# Reading a minibinder's interface with YxjI

Our target is the bacterial protein YxjI, and our starting design is an 84-residue minibinder.

Target sequence: MKEDQFMRLFIRQRFFSWTDSFDITDEEGYAVYSVRADLLALSHVLRVFDVEEQEIGLVREKLFHFLPTFEVELDGDLVAVIRKEFSFLHPSYRIDCEGWSVEGDLFGWDYQIFRDGELCGTISKEVISLTDTYVIDFDDPRDELMIVMLVLAIDAANCSEH

Starting design: MTIAEVYRKYKKKYPKEFKKLKKKYKKELKELLKKHPELAPYPPRLKAYKMNPILNYLARKDGKFYVLKKFPRGGRRGRRRRRR

Backbone model:
Amino acid sequence: MKEDQFMRLFIRQRFFSWTDSFDITDEEGYAVYSVRADLLALSHVLRVFDVEEQEIGLVREKLFHFLPTFEVELDGDLVAVIRKEFSFLHPSYRIDCEGWSVEGDLFGWDYQIFRDGELCGTISKEVISLTDTYVIDFDDPRDELMIVMLVLAIDAANCSEH
Amino acid sequence: MTIAEVYRKYKKKYPKEFKKLKKKYKKELKELLKKHPELAPYPPRLKAYKMNPILNYLARKDGKFYVLKKFPRGGRRGRRRRRR
């Protein structure tokens, strides 16, 4: 537990499918975002809602790519593209998001997110709980939504086992 | 059921009481923000702190329980592993 302005969000690990819906919660147990899997013009999507059911973000799988590609939208604006890359030994990803970068083990949920070269988010898996839980740590609330969207897009790419 | 789906359900089921509770909690939220201004800069958390108590109250009228929420207290010490 953090006493400064450090903030946390939690995603309980689930067997992801394009039919799941779930909440993202904070350290006090408040549901902050709802995520709903859906179809949009034959593309698989994750719709992200605030608690008043306003859609504030979207992760969209792109059709007609030989390697899985996911787009991230905030309020209808494209803000990031995640592409799986061919890798012989382990999954590899390319993330195109201006001013942002991600480093670490994306498949293992052990990675860091940087904004303009500065660390702004840390993603980890809590192995000591009775249920596996993914933890998102960050200290600037203005980064919260972008960090959430990047995490969800990476999750979607991890679950595209085609 | 997600919290956004709970919102939709109770906005429809108890529309007048929902509106009254939103007004009541708007005042309480303003008082919270005077004491904890660090919560002000991001609307989704602000909405969550306002709406979770309202939705839990209305769900309890139906004999339903979703997730128990506590309003954040802004504590600075690590108590038991932690949060609001």

The binder's first helix lies against target strand residues D23 and S34 and the acidic loop running from D50 to E53. Its third helix covers target Y30, V32 and Y33, with binder R45 and K47 forming salt bridges on either side. An arginine-rich tail ends the chain.

Every structure and effect described here is a computed prediction rather than a measurement. Each mutant is built on the best design so far, the incumbent, and compared with it. Swaps always name binder residues.

## 1. K47N, L68F, R83M

Binder K47 pairs with target D50 and E52, L68 grazes target G29, and R83 rests on target M1. How does this mutant compare with the start?

It probably underperforms by a wide margin. No reliable pose emerges. Neutral asparagine cannot form lysine's salt bridges, which is a plausible cause, though three swaps share the result.

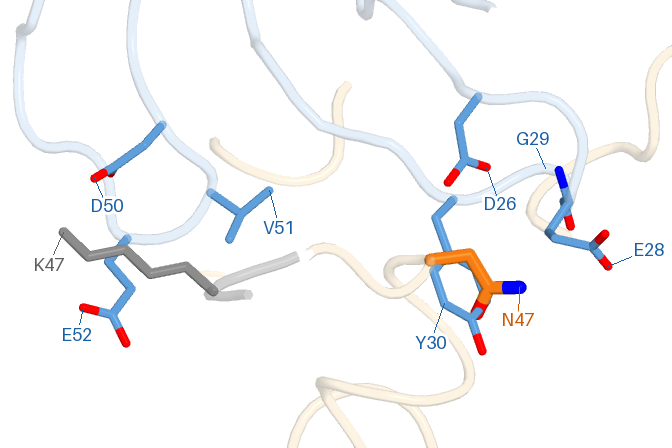
K47N laid onto the earlier pose near target D50, V51 and E52, with the old side chain gray, the new one orange and target residues blue. The close-ups each come from a single predicted structure, whose polar contacts are dashed; the text counts only contacts that most of the models share.

## 2. K22L, L68Y, R79L

Binder K22 pairs with target E52, L68 brushes target G29, and R79 has no lasting partner. Do these swaps compromise binding?

They don't; they are predicted to strengthen it, and this mutant becomes the incumbent. The pose shifts. L22 gives up the salt bridge, Y68 skims target D23, G29 and A31, and L79 settles on target L119, G121, D137 and D139. Binder K70 also pairs with target E28. The new contacts may together explain the gain, but no swap can claim it alone.

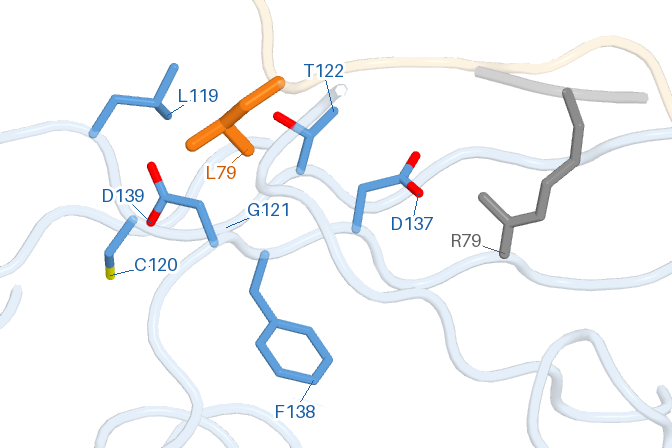
R79L beside target L119, G121, D137 and D139, with the old binder laid onto the new pose.

## 3. Y7S, Y25E, K47Q

Binder Y7 lies on target V51 and E52, Y25 hydrogen-bonds to that E52, and K47 pairs with target D50. Do the swaps enhance affinity, reduce it or leave it alone?

They sharply reduce predicted affinity, and the binder finds no convincing placement. Removing two rings and a positive charge, while adding an acid, probably suits this acidic loop poorly.

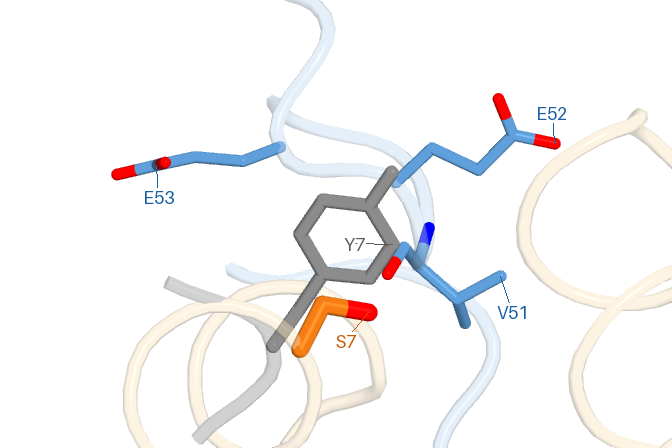
Y7S laid onto the earlier pose, with target V51, E52 and E53.

## 4. A4S, Y49M, P72A

Binder A4 touches target E53 and bonds through its backbone to target S34. Y49 leans on target Y30, and P72 on target I128. What is the consequence for binding?

Predicted binding is essentially unaltered, so the incumbent stays. S4 hydrogen-bonds to target E53, M49 only grazes target Y30, and A72 loses contact. Binder T2 and I3 also let go of target S34. The new bond may offset these losses.

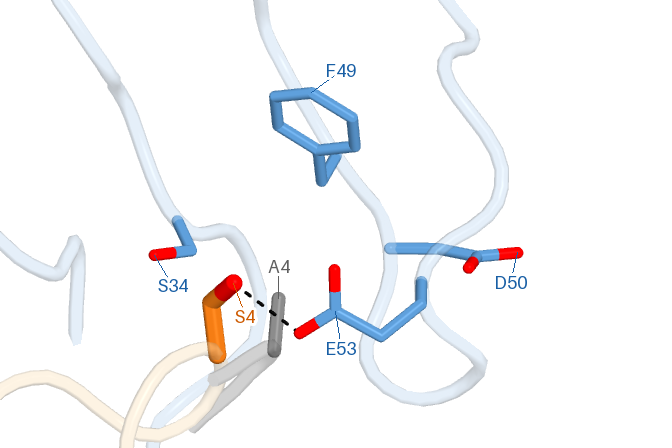
A4S with target S34 and E53.

## 5. T2Q, N52I, R80N

Binder T2 nestles among target S21, F22, D23 and S34. N52 rests on target Y30 and hydrogen-bonds to the backbone of target A31, while R80 skims target Q112 and L119. What verdict would you give?

Very unfavourable; predicted binding drops steeply, with no dependable pose. Glutamine may be too long for threonine's niche, and isoleucine puts a branched, nonpolar group beside polar backbone.

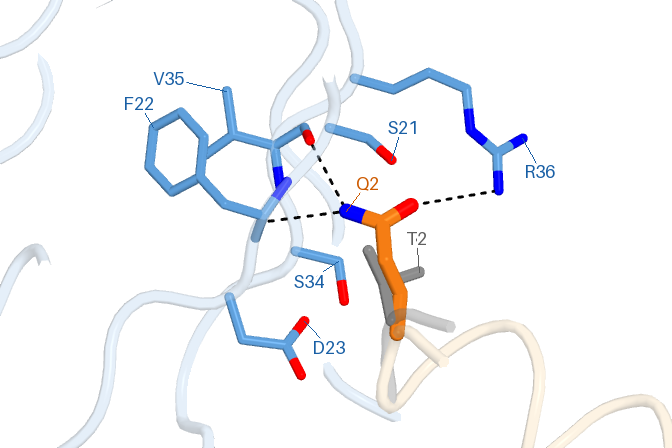
T2Q with target S21, F22, D23 and S34.

## 6. R76K, R81T, R82T

In the tail, R76 lies on target F6, R81 brushes target Q112 and L119, and R82 rests on that Q112. Does this mutant have better affinity than the incumbent?

No, predicted affinity is about equal, and we keep the incumbent. The pose shifts, none of the new residues holds a contact, and binder K70 leaves target E28. These contacts seem dispensable.

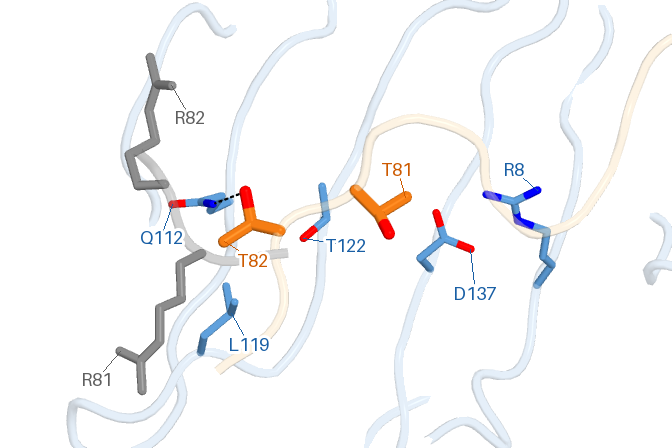
R81T and R82T near target Q112 and L119, with the old binder laid onto the new pose.

## 7. P53Q, F71L, R77M

Binder P53 grazes target Y30, and F71 sits on target F10. R77 hydrogen-bonds to target S124 and pairs with target E126. How does the mutant measure up?

It probably falls far short of the incumbent. In a shifted pose, Q53 and M77 hold nothing, L71 merely brushes target R12, and the first helix loses contacts with target S34. Losing both an aromatic contact and a charge pair may be the cost.

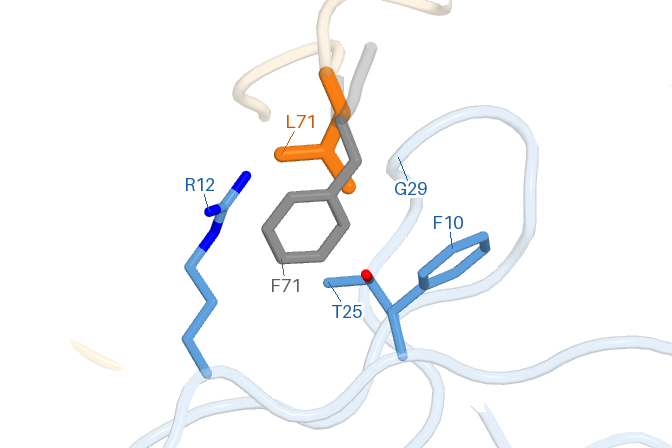
F71L with target F10 and R12.

## 8. Y7E, M51I

Binder Y7 and M51 both cover target V51, and Y7 also meets target E52. Is binding compromised?

Yes, severely, in the prediction, and no trustworthy pose remains. Glutamate probably repels the acidic loop, and branched isoleucine may lack methionine's reach. Both mutants lacking Y7 fare badly, though neither isolates it.

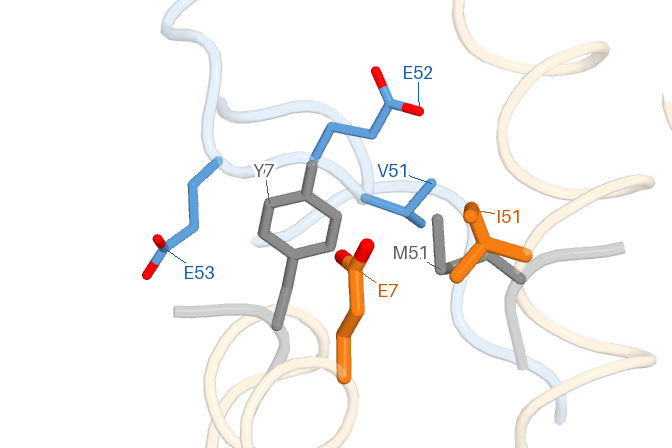
Y7E and M51I with target V51, E52 and E53.

## 9. R8N, P44N, L79Q

Binder R8 pairs with target E53, although it sits near the like-charged target R36. P44 rests on target Y33, and L79 on the patch around target L119. How would you categorise these swaps?

As affinity-reducing, by prediction. The pose shifts, and N44 adds a hydrogen bond to target Y33. But N8 touches target E53 without a salt bridge, and polar Q79 leaves its patch. Those losses probably outweigh the new bond.

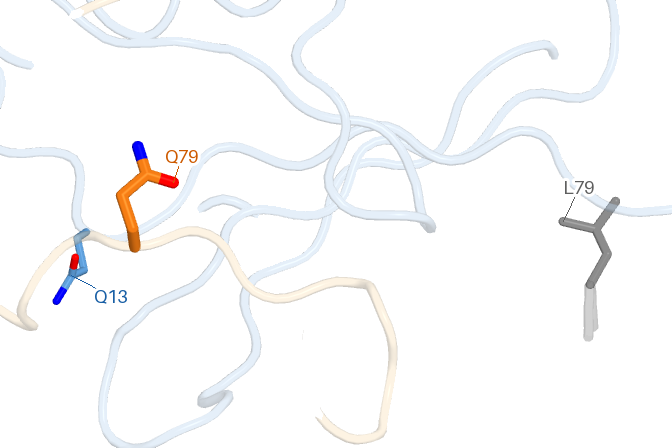
L79Q with target Q13, the old binder laid onto the new pose.

## 10. A48L, K70E

Binder A48 sits against target V32, and K70 pairs with target E28. What happens to binding?

Predicted binding is greatly reduced, without a settled pose. Leucine may crowd a space that fits alanine, while the charge reversal may turn attraction into repulsion. Either could suffice.

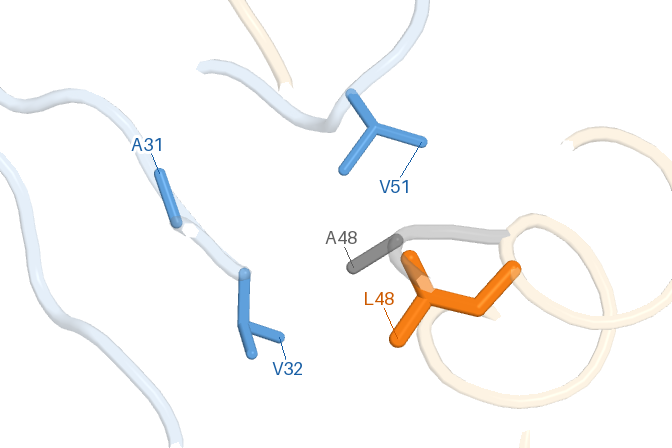
A48L with target A31, V32 and V51.

## 11. R45Y, A48F, L79W

Binder R45 bonds to the backbone of target R8 and here pairs with target E27 and E144. A48 meets target V32, and L79 the target's L119 patch. What is your verdict on three aromatic replacements?

Strongly unfavourable; predicted binding goes down and the placement is unreliable. Tyrosine cannot replace arginine's charge, and the other two rings may be too bulky.

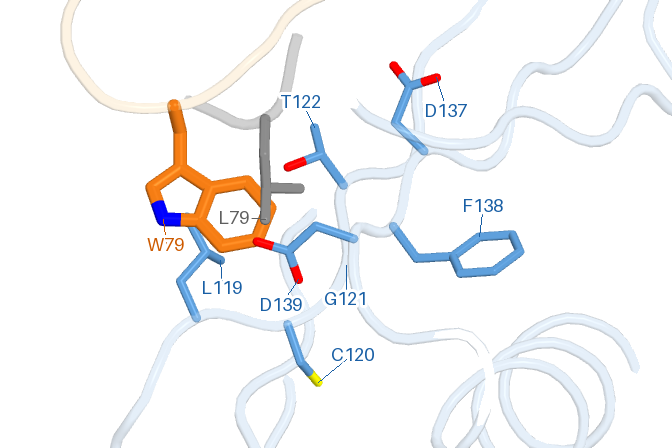
L79W with target L119, G121, D137 and D139.

## 12. P43R, N52Q

Binder P43 has no lasting contact, while N52 touches target Y30 and bonds to the backbone of target A31. Does this pair improve affinity?

Yes, predicted affinity is better, and we have a new incumbent. R43 finds no steady partner, and Q52 keeps target Y30 but loses the backbone bond, so the local contacts do not explain the gain. Elsewhere, binder E5 bonds to target S21, P41 meets target P141, and Y42 meets target M7. A subtle reseating may be responsible.

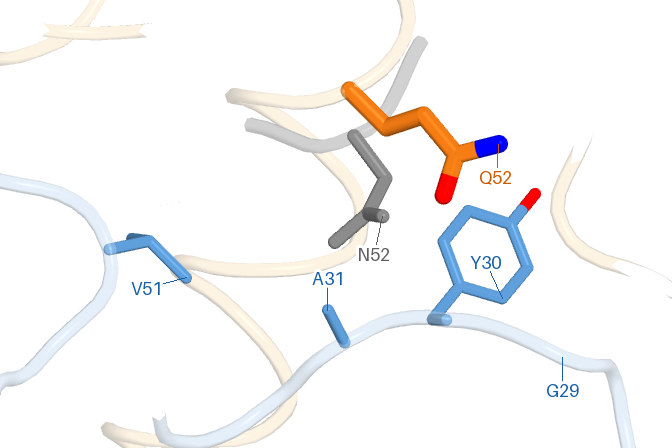
N52Q with target Y30 and A31.

## 13. I3Y, K50F

Binder I3 fits among target D23, A31 and V51, bonding to D23 through its backbone. K50 has no steady partner. How does the mutant compare?

It probably underperforms the incumbent. Y3 keeps that bond and adds one to the backbone of target V51, while F50 stays unengaged. However, binder T2 loses target F22, D23 and S34, suggesting that the larger ring displaces its neighbour.

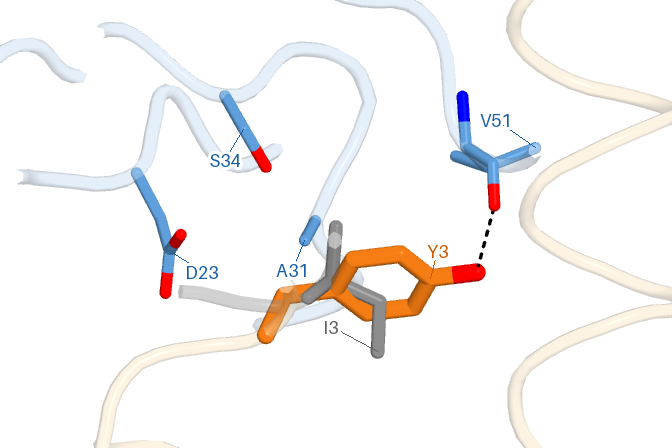
I3Y with target D23, A31, S34 and V51.

## 14. K69H, L79I, R80H

Binder K69 grazes target G29, and R80 target D4 and L119. L79 now lies among target F6, L119, C120, G121, F138 and D139. Do the swaps harm binding?

No, predicted binding is about intact, and the incumbent stands. H69 still grazes target G29, H80 holds nothing, and I79 only brushes target F6. The contacts do not explain this tolerance, and it cautions us against calling L79 essential.

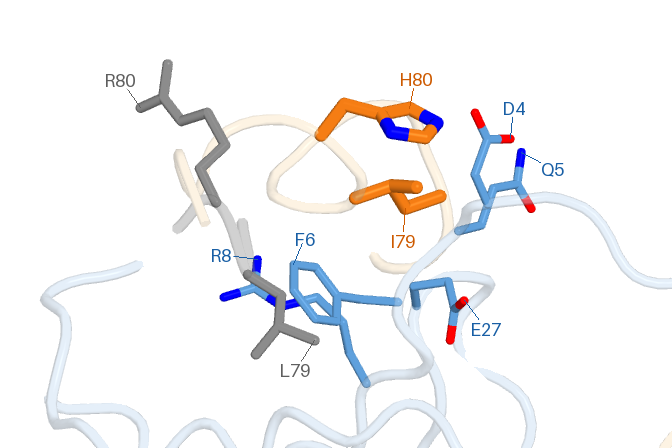
L79I and R80H near target D4 and F6, with the old binder laid onto the new pose.

## 15. P44S, K47E, R76E

Binder P44 rests on target Y33, K47 pairs with target D50 and E52, and R76 lies against the like-charged target R8. Which way does affinity move?

Predicted affinity falls a long way, and no credible pose appears. E76 might relieve repulsion, but E47 would face two acids, probably the larger effect.

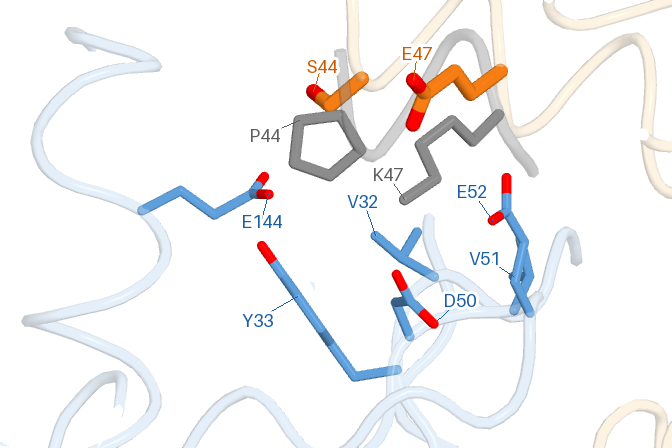
K47E and P44S laid onto the earlier pose, with target Y33, D50 and E52.

## 16. K47I, G78A

Besides its salt bridges, binder K47 lies along target V51 and E52. G78 skims target F6, T122 and D137. What follows for binding?

Predicted binding is reduced. I47 only grazes target V51 and E52, and A78 loses contact. Binder K26 picks up target E52, apparently without making up for the missing lysine.

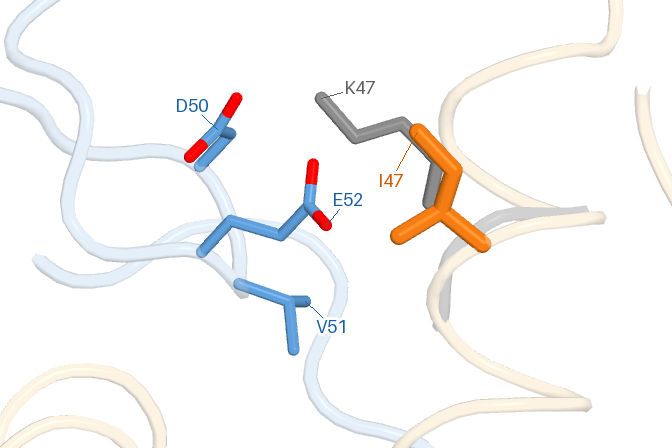
K47I with target D50, V51 and E52.

## 17. K47F, G74D

Binder K47 again starts paired with target D50 and E52, and G74 brushes target R8, E126 and I128. What verdict do these swaps earn?

Highly unfavourable; predicted binding falls sharply. F47 lies on target V51 and E52 but forms no salt bridges, and binder Y25 loses that E52. D74 grazes target E126, another acid. Covering the loop probably cannot substitute for matching its charge.

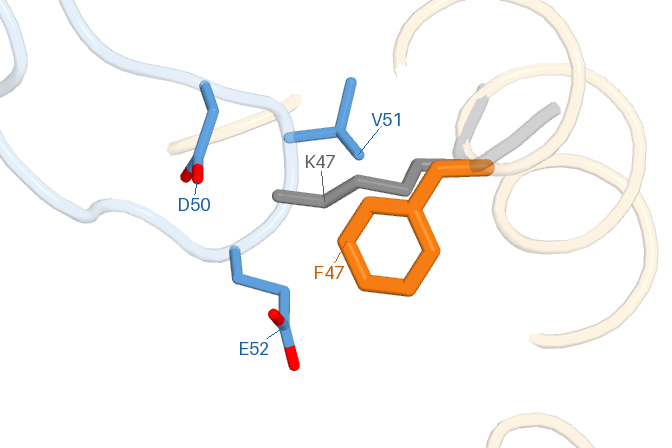
K47F with target D50, V51 and E52.

## What YxjI asks of a binder

The best design overall is mutant 12, carrying K22L, L68Y, R79L, P43R and N52Q. It is predicted to bind far better than the start, with a confidently modelled interface.

Final design: MTIAEVYRKYKKKYPKEFKKLLKKYKKELKELLKKHPELAPYRPRLKAYKMQPILNYLARKDGKFYVYKKFPRGGRRGLRRRRR

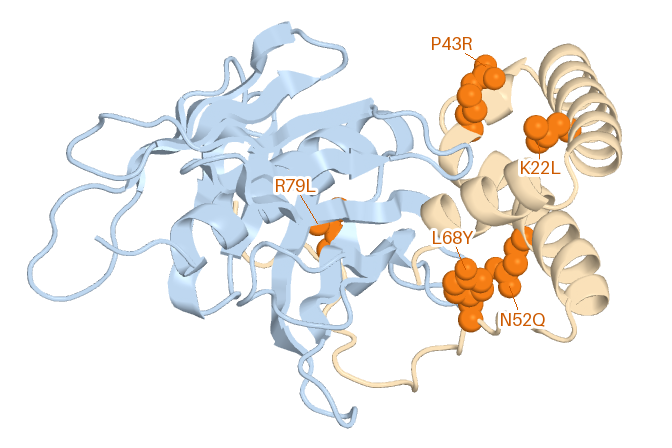
The final complex, with the target pale blue, the binder pale orange and side chains that differ from the start as orange spheres.

The predictions favour positive charges facing the target's acids: binder K47 at D50 and E52, binder R45 at D26 and E144, and binder R8 at E53. The case is strongest for K47, since every mutant replacing it fares worse, although always alongside other swaps.

Around those charges, they favour binder tyrosines 7 and 25 against target E52, binder M51 on target V51, and binder F71 on target F10. Compact side chains suit binder positions 2 and 3 by target D23, and position 48 on target V32. Binder position 52 does well with an amide over target Y30, and 79 with a medium-sized nonpolar residue, while the tail's 80 to 82 look tolerant.

They disfavour acids facing the target's D50 to E53 loop, bulky groups in snug sites, and trading salt bridges for nonpolar contact at binder positions 45 and 47.